# Substitutions in an antibody Fv against a bacterial PBS lyase

The starting design is an antibody Fv that sits against a largely helical surface of a bacterial PBS lyase.

Target sequence: MRYQQSAPMSRSEAETSLQSGDVESICETMVSLAFHDPDLEWVQEQCLMLSSHSDPRVRSVAATCLGHLARIHGNLDLTRVLPCLKALLLDSLTAGYAETALSDIRIFVHPLD

Starting design: VH: EVQLVQSGAEVKKPGSSVKVSCKASGGTSSVTYDSWVRQAPGQGLEWMGGILSFNGKTNYAQKFQGRVTITADESTSTAYMELSSLRSEDTAVYYCARIEIPLDSTSVTPLSWGQGTLVTVSS VL: NFMLTQPHSVSESPGKTVTISCTRSSGSIGDSFVYWYQQRPGSAPTTVIYRDNERPSGVPDRFSGSIDSSSNSASLTISGLKTEDEADYYCQSSEGPGLPGVFGGGTKLTVL

Co-folded model of the target and the binder:
């Protein structure tokens, strides 16, 4: 069965887009990184940084992508990721996305050996 | 079930500052959001600002920007609100309030309130 | 920036039902969480509803919260009114991410 993917992106293209200030470009880039870039630590770091972005669409995509990383990799730095998602529960514009990401973490990440 | 206990009443002169403390007990390991709200005599509730524990980020109501400073000391579970350049109009009861989000739960706890601190500004 | 408008006062008899409205002046009420507080004379507020319609442990189920997008308002409904329900009631909604920051003007509930 073939893995279905969004369009892949180079690291250089991604870094340019994430600094661009264009909300749609930032969101598309994060989704591409979550599906395609194998470097969990780096992609997770981008999500954590963007979770405090001024635009709620960017914060929501950052939360969603943390859920995708949980699903794809089965692992996250929960010490950093859980407080970030918990804080997003306080904002009605992001709370639904944060709840979904927390559910994905519960399902796909196993904190005990 | 978190309890918030505030510091005692204060009488202040115009132009001085006041620092009110809010000590939390009975809480769990959590992300918290602490707010400060005041109520002048016979008036409604007025939001002053808040602090988010996970990153220390503060937000202040525009009316108080430049006069209010909100801080937290995680080691003592105590939040502080300092209001400077006091005027008679700042005479009010000052409340702290907290939302907790336990790290081991998907639920947000209801907002808990401190007992209030009366600050009287008079010459 | 927006305002939350509440009726100044409402009154109703014991055993009856009252609804207190909280109307948002601009932006959508559905894009924020609404909280409801009860304040009895001389006391600190207590939370009776959080996140639109969630009830804290210990708050009777005769207290309920709702959102009406068509009128851009939130409502607190108290059924089976009791004399101890006589209090001031405030709604609150946040303007920004993660921060409740705007209070309504408050509603005095009289139970006659």
């Amino acid at each position: 069965m073939r893995y279905q993917q969004s369009a892949p992106m180079s690291r250089s293209e991604a870094e340019t887009s994430l600094q661009s200030g264009d909300v749609e470009s930032i969101c598309e880039t994060m989704v591409s990184l979550a599906f395609h870039d194998p470097d969990l630590e780096w992609v997770q770091e981008q999500c954590l940084m963007l979770s405090s972005h001024s635009d709620p669409r960017v914060r929501s995509v950052a939360a969603t992508c943390l859920g995708h990383l949980a699903r794809i990799h089965g692992n996250l730095d929960l010490t950093r990721v859980l407080p970030c998602l918990k804080a997003l529960l306080l904002d009605s514009l992001t709370a639904g996305y944060a709840e979904t990401a927390l559910s994905d973490i519960r399902i796909f990440v196993h904190p005990l050996d | 079930e978190v309890q918030l206990v505030q510091s005692g009443a204060e009488v202040k002169k115009p132009g001085s500052s006041v620092k009110v403390s809010c000590k939390a007990s009975g809480g769990t390991s959590s992300v918290t959001y602490d707010s400060w709200v005041r109520q002048a005599p016979g008036q409604g509730l007025e939001w002053m600002g808040g602090i988010l524990s996970f990153n220390g980020k503060t937000n202040y109501a525009q009316k108080f920007q430049g006069r209010v400073t909100i801080t937290a000391d995680e080691s003592t579970s105590t939040a502080y609100m300092e209001l400077s350049s006091l005027r008679s109009e700042d005479t009010a009861v000052y409340y702290c309030a907290r939302i907790e989000i336990p790290l081991d739960s998907t639920s947000v706890t209801p907002l808990s309130w401190g007992q209030g601190t009366l600050v009287t500004v008079s010459s | 920036n927006f305002m939350l408008t509440q009726p100044h006062s409402v009154s109703e008899s014991p055993g009856k039902t009252v609804t207190i409205s909280c109307t948002r002046s601009s932006g959508s009420i559905g894009d924020s969480f609404v909280y409801w507080y009860q304040q009895r004379p001389g006391s600190a507020p207590t939370t009776v509803i959080y996140r639109d319609n969630e009830r804290p442990s210990g708050v009777p189920d005769r207290f309920s919260g709702s959102i009406d997008s068509s009128s851009n308002s939130a409502s607190l409904t108290i059924s089976g009114l009791k004399t101890e329900d006589e209090a001031d009631y405030y709604c609150q909604s946040s303007e920004g991410p993660g921060l409740p920051g705007v209070f309504g003007g408050g509603t005095k509930l009289t139970v006659l």

Numbering is sequential along each chain, and binder residues are marked heavy or light. All structures and outcomes reflect a computational view of the interface, not laboratory measurement.

Heavy V31, L52 and F54 cover the target helix bearing P83, C84, K86 and A87, while heavy Y33, I99 and I101 gather around target L90. The CDR-H3 backbone hydrogen-bonds to target K86. CDR-L1 meets the adjoining loop at target S92, and light R51 forms a salt bridge with target E99.

## Light F33E

The predicted affinity conferred by light F33E trails that of the starting design. In CDR-L1, the phenylalanine lies against target L90, D91, S92 and A95, whereas glutamate reaches only S92. Losing the ring and placing a negative charge near target D91 probably both hurt.

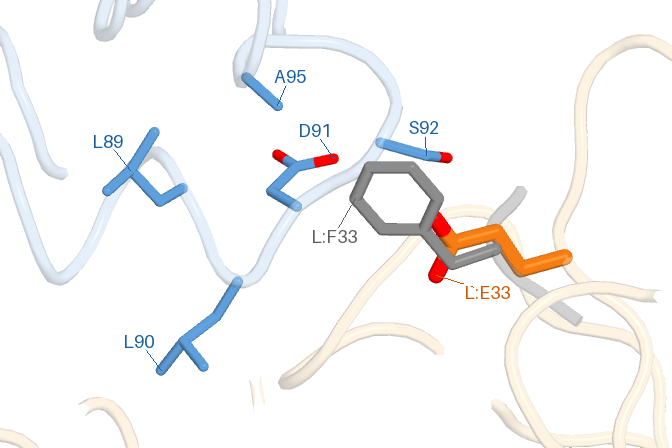
Light F33E beside target L90, D91, S92 and A95, with the old side chain gray, the new one orange and target residues blue. Each close-up shows one of several predicted models, with close polar atoms joined by dashes; the text counts only contacts that most of the models share.

## Heavy L52Y

Heavy L52Y makes predicted binding weaker. This CDR-H2 leucine rests on target A87, and tyrosine extends to target L90 as well. The added contact does not explain the loss, although a rigid ring may fit here less comfortably than leucine.

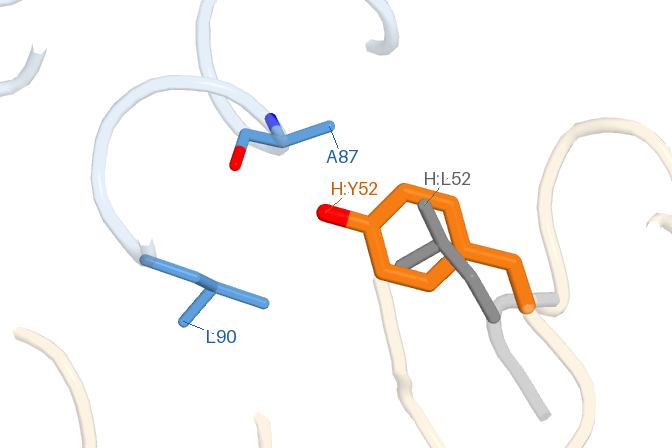
Heavy L52Y beside target A87 and L90.

## Heavy F54Y + heavy I101V

With heavy F54Y + I101V installed, the Fv is predicted to be a superior binder, and it becomes the running best. In CDR-H2, tyrosine keeps the ring's contacts with target P83, C84 and A87. In CDR-H3, valine retains target K86 and L90 and adds L89. Both changes conserve the packing chemistry, and this variant cannot apportion the gain.

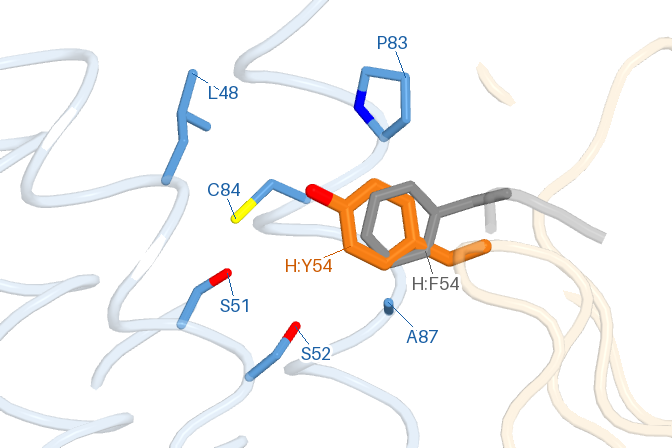
Heavy F54Y among target L48, S51, S52, P83, C84 and A87.

## Heavy L52F + light G98W

The heavy L52F + light G98W variant is expected to bind far less tightly than the running best. Heavy F52 touches target L90 in addition to A87. In CDR-L3, light G98 only grazes target L90 and D91, whereas tryptophan lies against target R59 and L88. Added bulk at either site may disturb how the Fv sits.

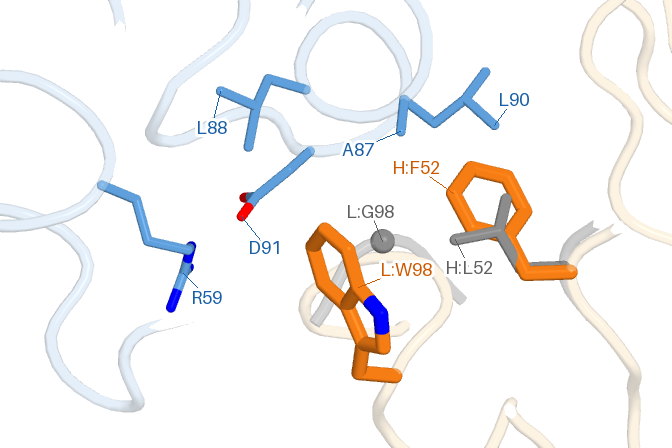
Light G98W and heavy L52F near target R59, A87, L88, L90 and D91, with the old binder laid onto the new pose.

## Heavy N55Y + heavy V101W

The computed affinity conferred by heavy N55Y + V101W falls far below that of the running best. Beforehand, heavy N55 in CDR-H2 brushes target S52, and heavy V101 nestles against target K86, L89 and L90. The variant cannot be placed reliably, so its contacts are unknown. Crowding by tryptophan is plausible, but the tyrosine may also contribute.

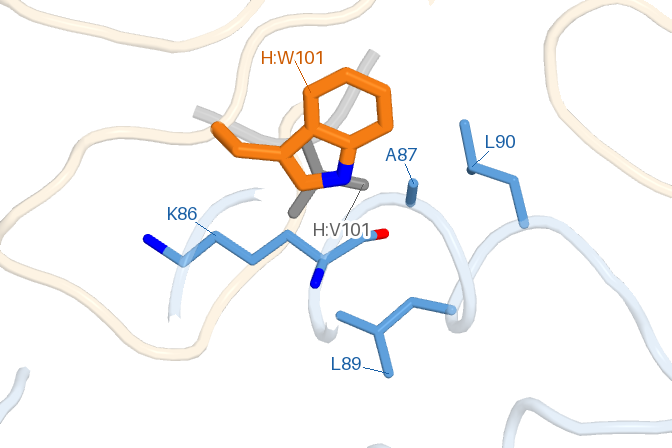
Heavy V101W with target K86, A87, L89 and L90.

## Heavy L52D

Heavy L52D makes modelled binding much weaker. No dependable arrangement of the complex emerges. Leucine offers target A87 a nonpolar surface, and burying a charged aspartate in its place would probably be costly.

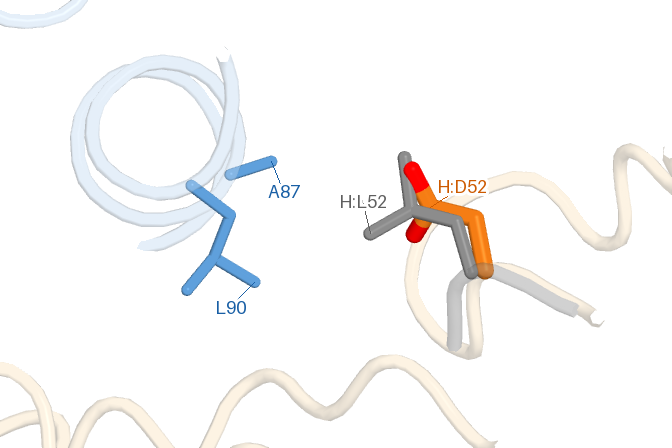
Heavy L52D near target A87 and L90, with the variant laid onto the earlier design's pose.

## Heavy L103Y + heavy L111T

With heavy L103Y + L111T installed, the Fv is predicted to be a roughly equivalent binder, and the running best stands. In CDR-H3, heavy L103 leans on target P83 and K86, while tyrosine instead makes a backbone hydrogen bond to K86. Heavy position 111 has no persistent target contact with either side chain. The substitutions may be individually neutral or may offset each other.

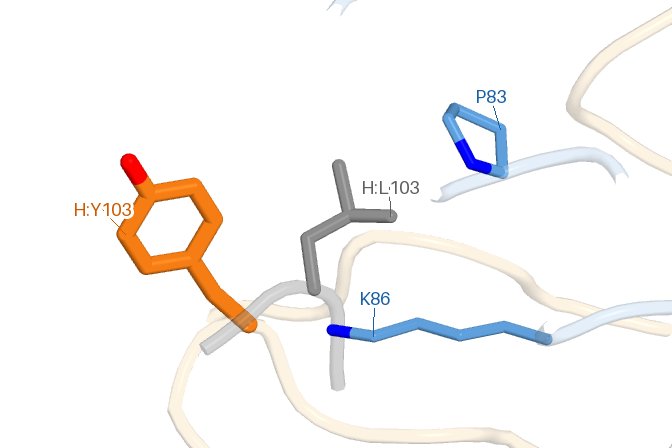
Heavy L103Y beside target P83 and K86.

## Heavy Y54F + light F33R

The heavy Y54F + light F33R variant is expected to hold the target far less tightly than the running best. Heavy F54 still covers target P83, C84 and A87. Light R33 keeps target S92 but loses A95, suggesting that a flexible, charged chain replaces the ring poorly, although this pair alone cannot assign the loss.

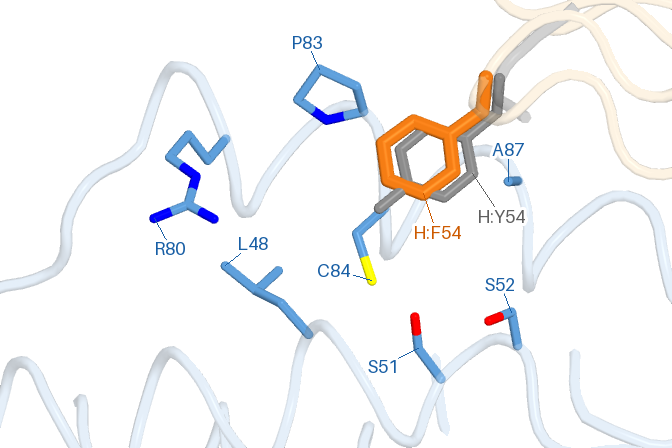
Heavy Y54F among target S51, S52, P83, C84 and A87.

## Heavy Y54F

The predicted affinity conferred by heavy Y54F alone trails that of the running best. Both rings contact target P83, C84 and A87, so their packing partners do not explain the difference. The hydroxyl may suit the polar surroundings near target S51 and S52. The larger drop in the preceding pair implies that light F33R carries its own cost.

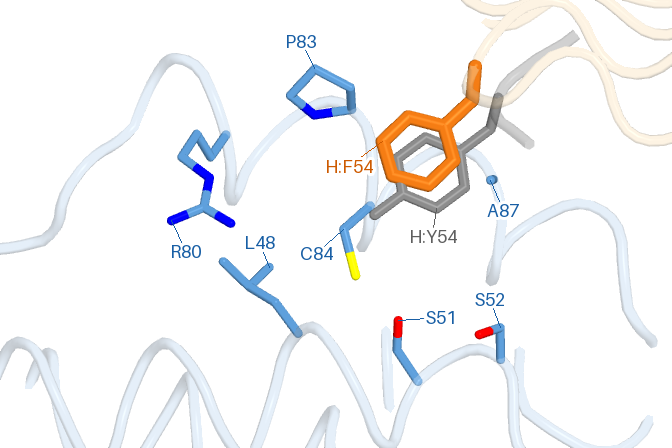
Heavy Y54F with target L48, S51, S52, R80, P83, C84 and A87.

## Heavy L103E

Heavy L103E makes predicted binding stronger and is carried forward. Leucine's packing against target P83 and K86 gives way to a backbone hydrogen bond to K86. Hydrogen bonds also appear from heavy S30 to target K86 and from heavy T106 to target R106. A negative charge near the lysine plausibly helps, since tyrosine makes a backbone bond here too, in a variant with no net gain.

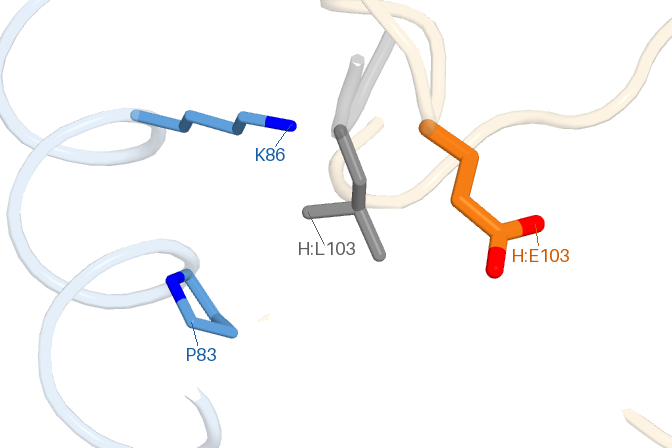
Heavy L103E beside target P83 and K86.

## Light G98L

With light G98L installed, the Fv is modelled as an inferior binder. Glycine skims target L90 and D91, whereas leucine finds no lasting contact, and the bond from heavy T106 to target R106 disappears. Together with the earlier tryptophan variant, this suggests that CDR-L3 needs glycine's small size or backbone freedom here.

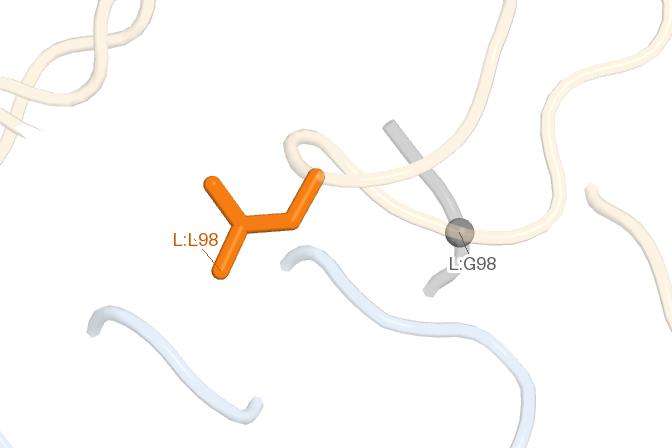
Light G98L, with the old binder laid onto the new pose and no target residue close enough to be drawn.

## Light R51I

Taken alone, the light R51I variant is expected to bind less tightly than the running best. The CDR-L2 arginine pairs with target E99, while the shorter, uncharged isoleucine makes no stable contact. Loss of the salt bridge is the likely cause, although heavy T106 again releases target R106.

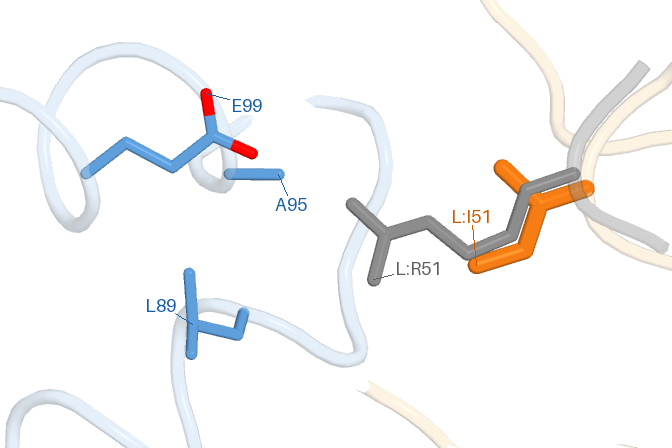
Light R51I with target L89, A95 and E99.

## Heavy S30Q

The computed affinity conferred by heavy S30Q about equals that of the running best, so serine stays. Both CDR-H1 residues touch and hydrogen-bond to target K86, and glutamine also reaches target P83. Either neutral polar side chain appears adequate.

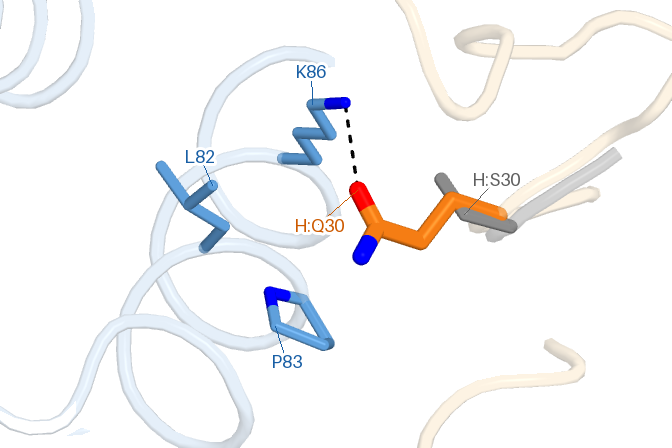
Heavy S30Q beside target L82, P83 and K86.

## Heavy V101I

Heavy V101I, which restores the starting residue, makes predicted binding weaker. Both side chains contact target K86, L89 and L90, though the bond from heavy T106 to target R106 is lost. The local contacts give no clear reason. A snug site that disfavors an extra carbon would also fit the earlier tryptophan result.

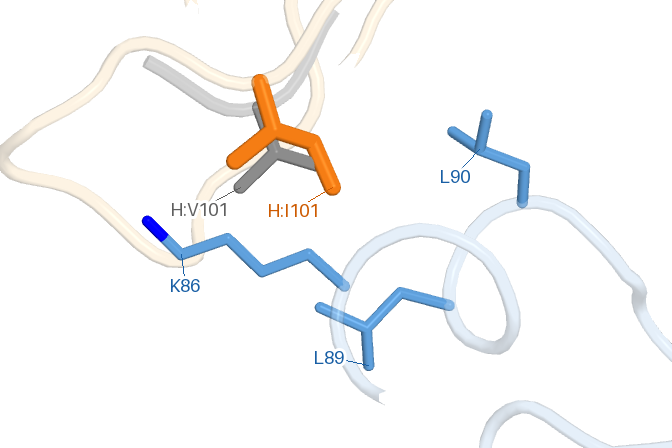
Heavy V101I against target K86, L89 and L90.

## Light F33N + light P97Y

With light F33N + P97Y installed, the Fv is predicted to be an inferior binder. Asparagine keeps target S92 but loses A95, as glutamate and arginine do. In CDR-L3, proline's glancing contacts with target R59 and D91 become similarly faint tyrosine contacts with target A87, L90, D91 and S92. Heavy T106 also loses its bond to target R106. Neither substitution can be blamed separately.

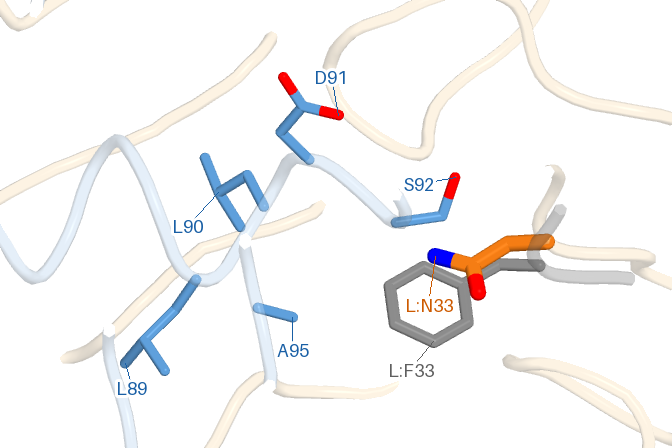
Light F33N beside target L89, L90, D91, S92 and A95.

## Light P97G

Taken alone, the light P97G variant is expected to bind more tightly than the running best, which it replaces. Glycine itself only brushes target R59, D91 and L93. However, light S94 now hydrogen-bonds to target S92, light G98 pairs backbone to backbone with that serine, and heavy N55 bonds to target S52. Removing proline's constraint probably lets CDR-L3 settle against the target loop.

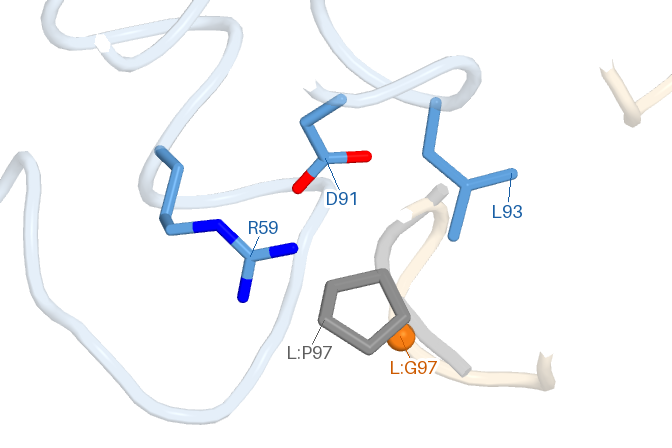
Light P97G near target R59, D91 and L93.

## Heavy E103Y

The predicted affinity conferred by heavy E103Y trails that of the running best by a wide margin. The backbone hydrogen bond to target K86 persists, but heavy S30 no longer rests against that lysine, and heavy N55 loses its bond to target S52. This supports the inference that glutamate's advantage over tyrosine and leucine lies in its charge.

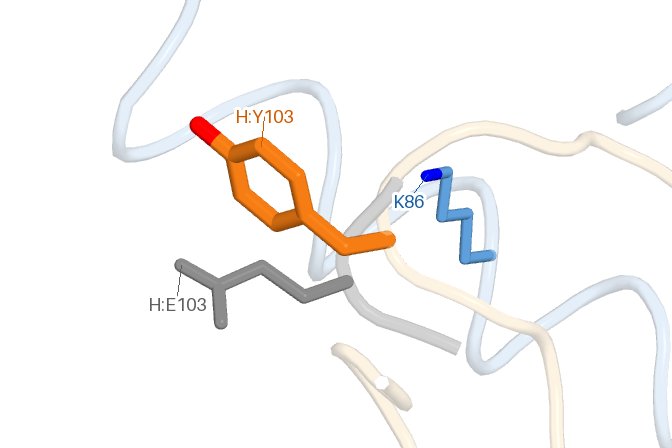
Heavy E103Y beside target K86.

## Heavy F54Y + I101V + L103E with light P97G

The overall best design carries these four substitutions. Its interface is modelled with confidence, and its predicted binding is far stronger than that of the starting design.

Final design: VH: EVQLVQSGAEVKKPGSSVKVSCKASGGTSSVTYDSWVRQAPGQGLEWMGGILSYNGKTNYAQKFQGRVTITADESTSTAYMELSSLRSEDTAVYYCARIEVPEDSTSVTPLSWGQGTLVTVSS VL: NFMLTQPHSVSESPGKTVTISCTRSSGSIGDSFVYWYQQRPGSAPTTVIYRDNERPSGVPDRFSGSIDSSSNSASLTISGLKTEDEADYYCQSSEGGGLPGVFGGGTKLTVL

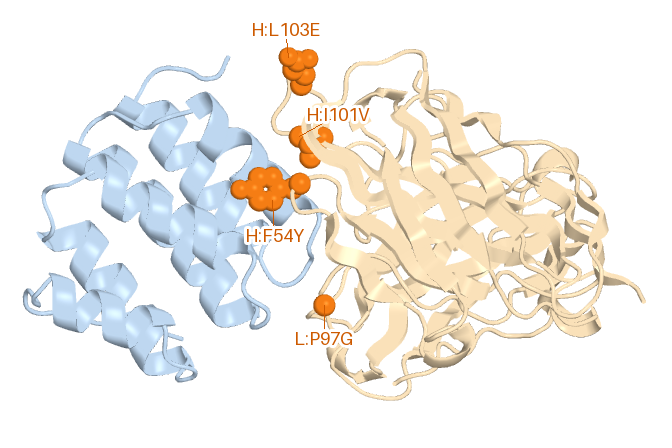
The whole final complex, with the target pale blue, the binder pale orange and the side chains that differ from the start as orange spheres.

Along the target helix from P83 to L90, the predictions favor closely fitted, largely nonpolar packing: leucine at heavy 52, tyrosine at heavy 54 and valine at heavy 101, supported by heavy V31, I99 and V108. Around target K86, they favor CDR-H3 backbone hydrogen bonds, glutamate at heavy 103 and a neutral polar residue at heavy 30.

On the light chain, the preferences are phenylalanine at 33 against target S92 and A95, arginine at 51 opposite target E99, and glycines at 97 and 98, where CDR-L3 meets target S92. The predictions disfavor aromatic or acidic residues at heavy 52, extra bulk at heavy 101 or light 98, polar replacements for light F33, and removal of the charge at heavy 103 or light 51.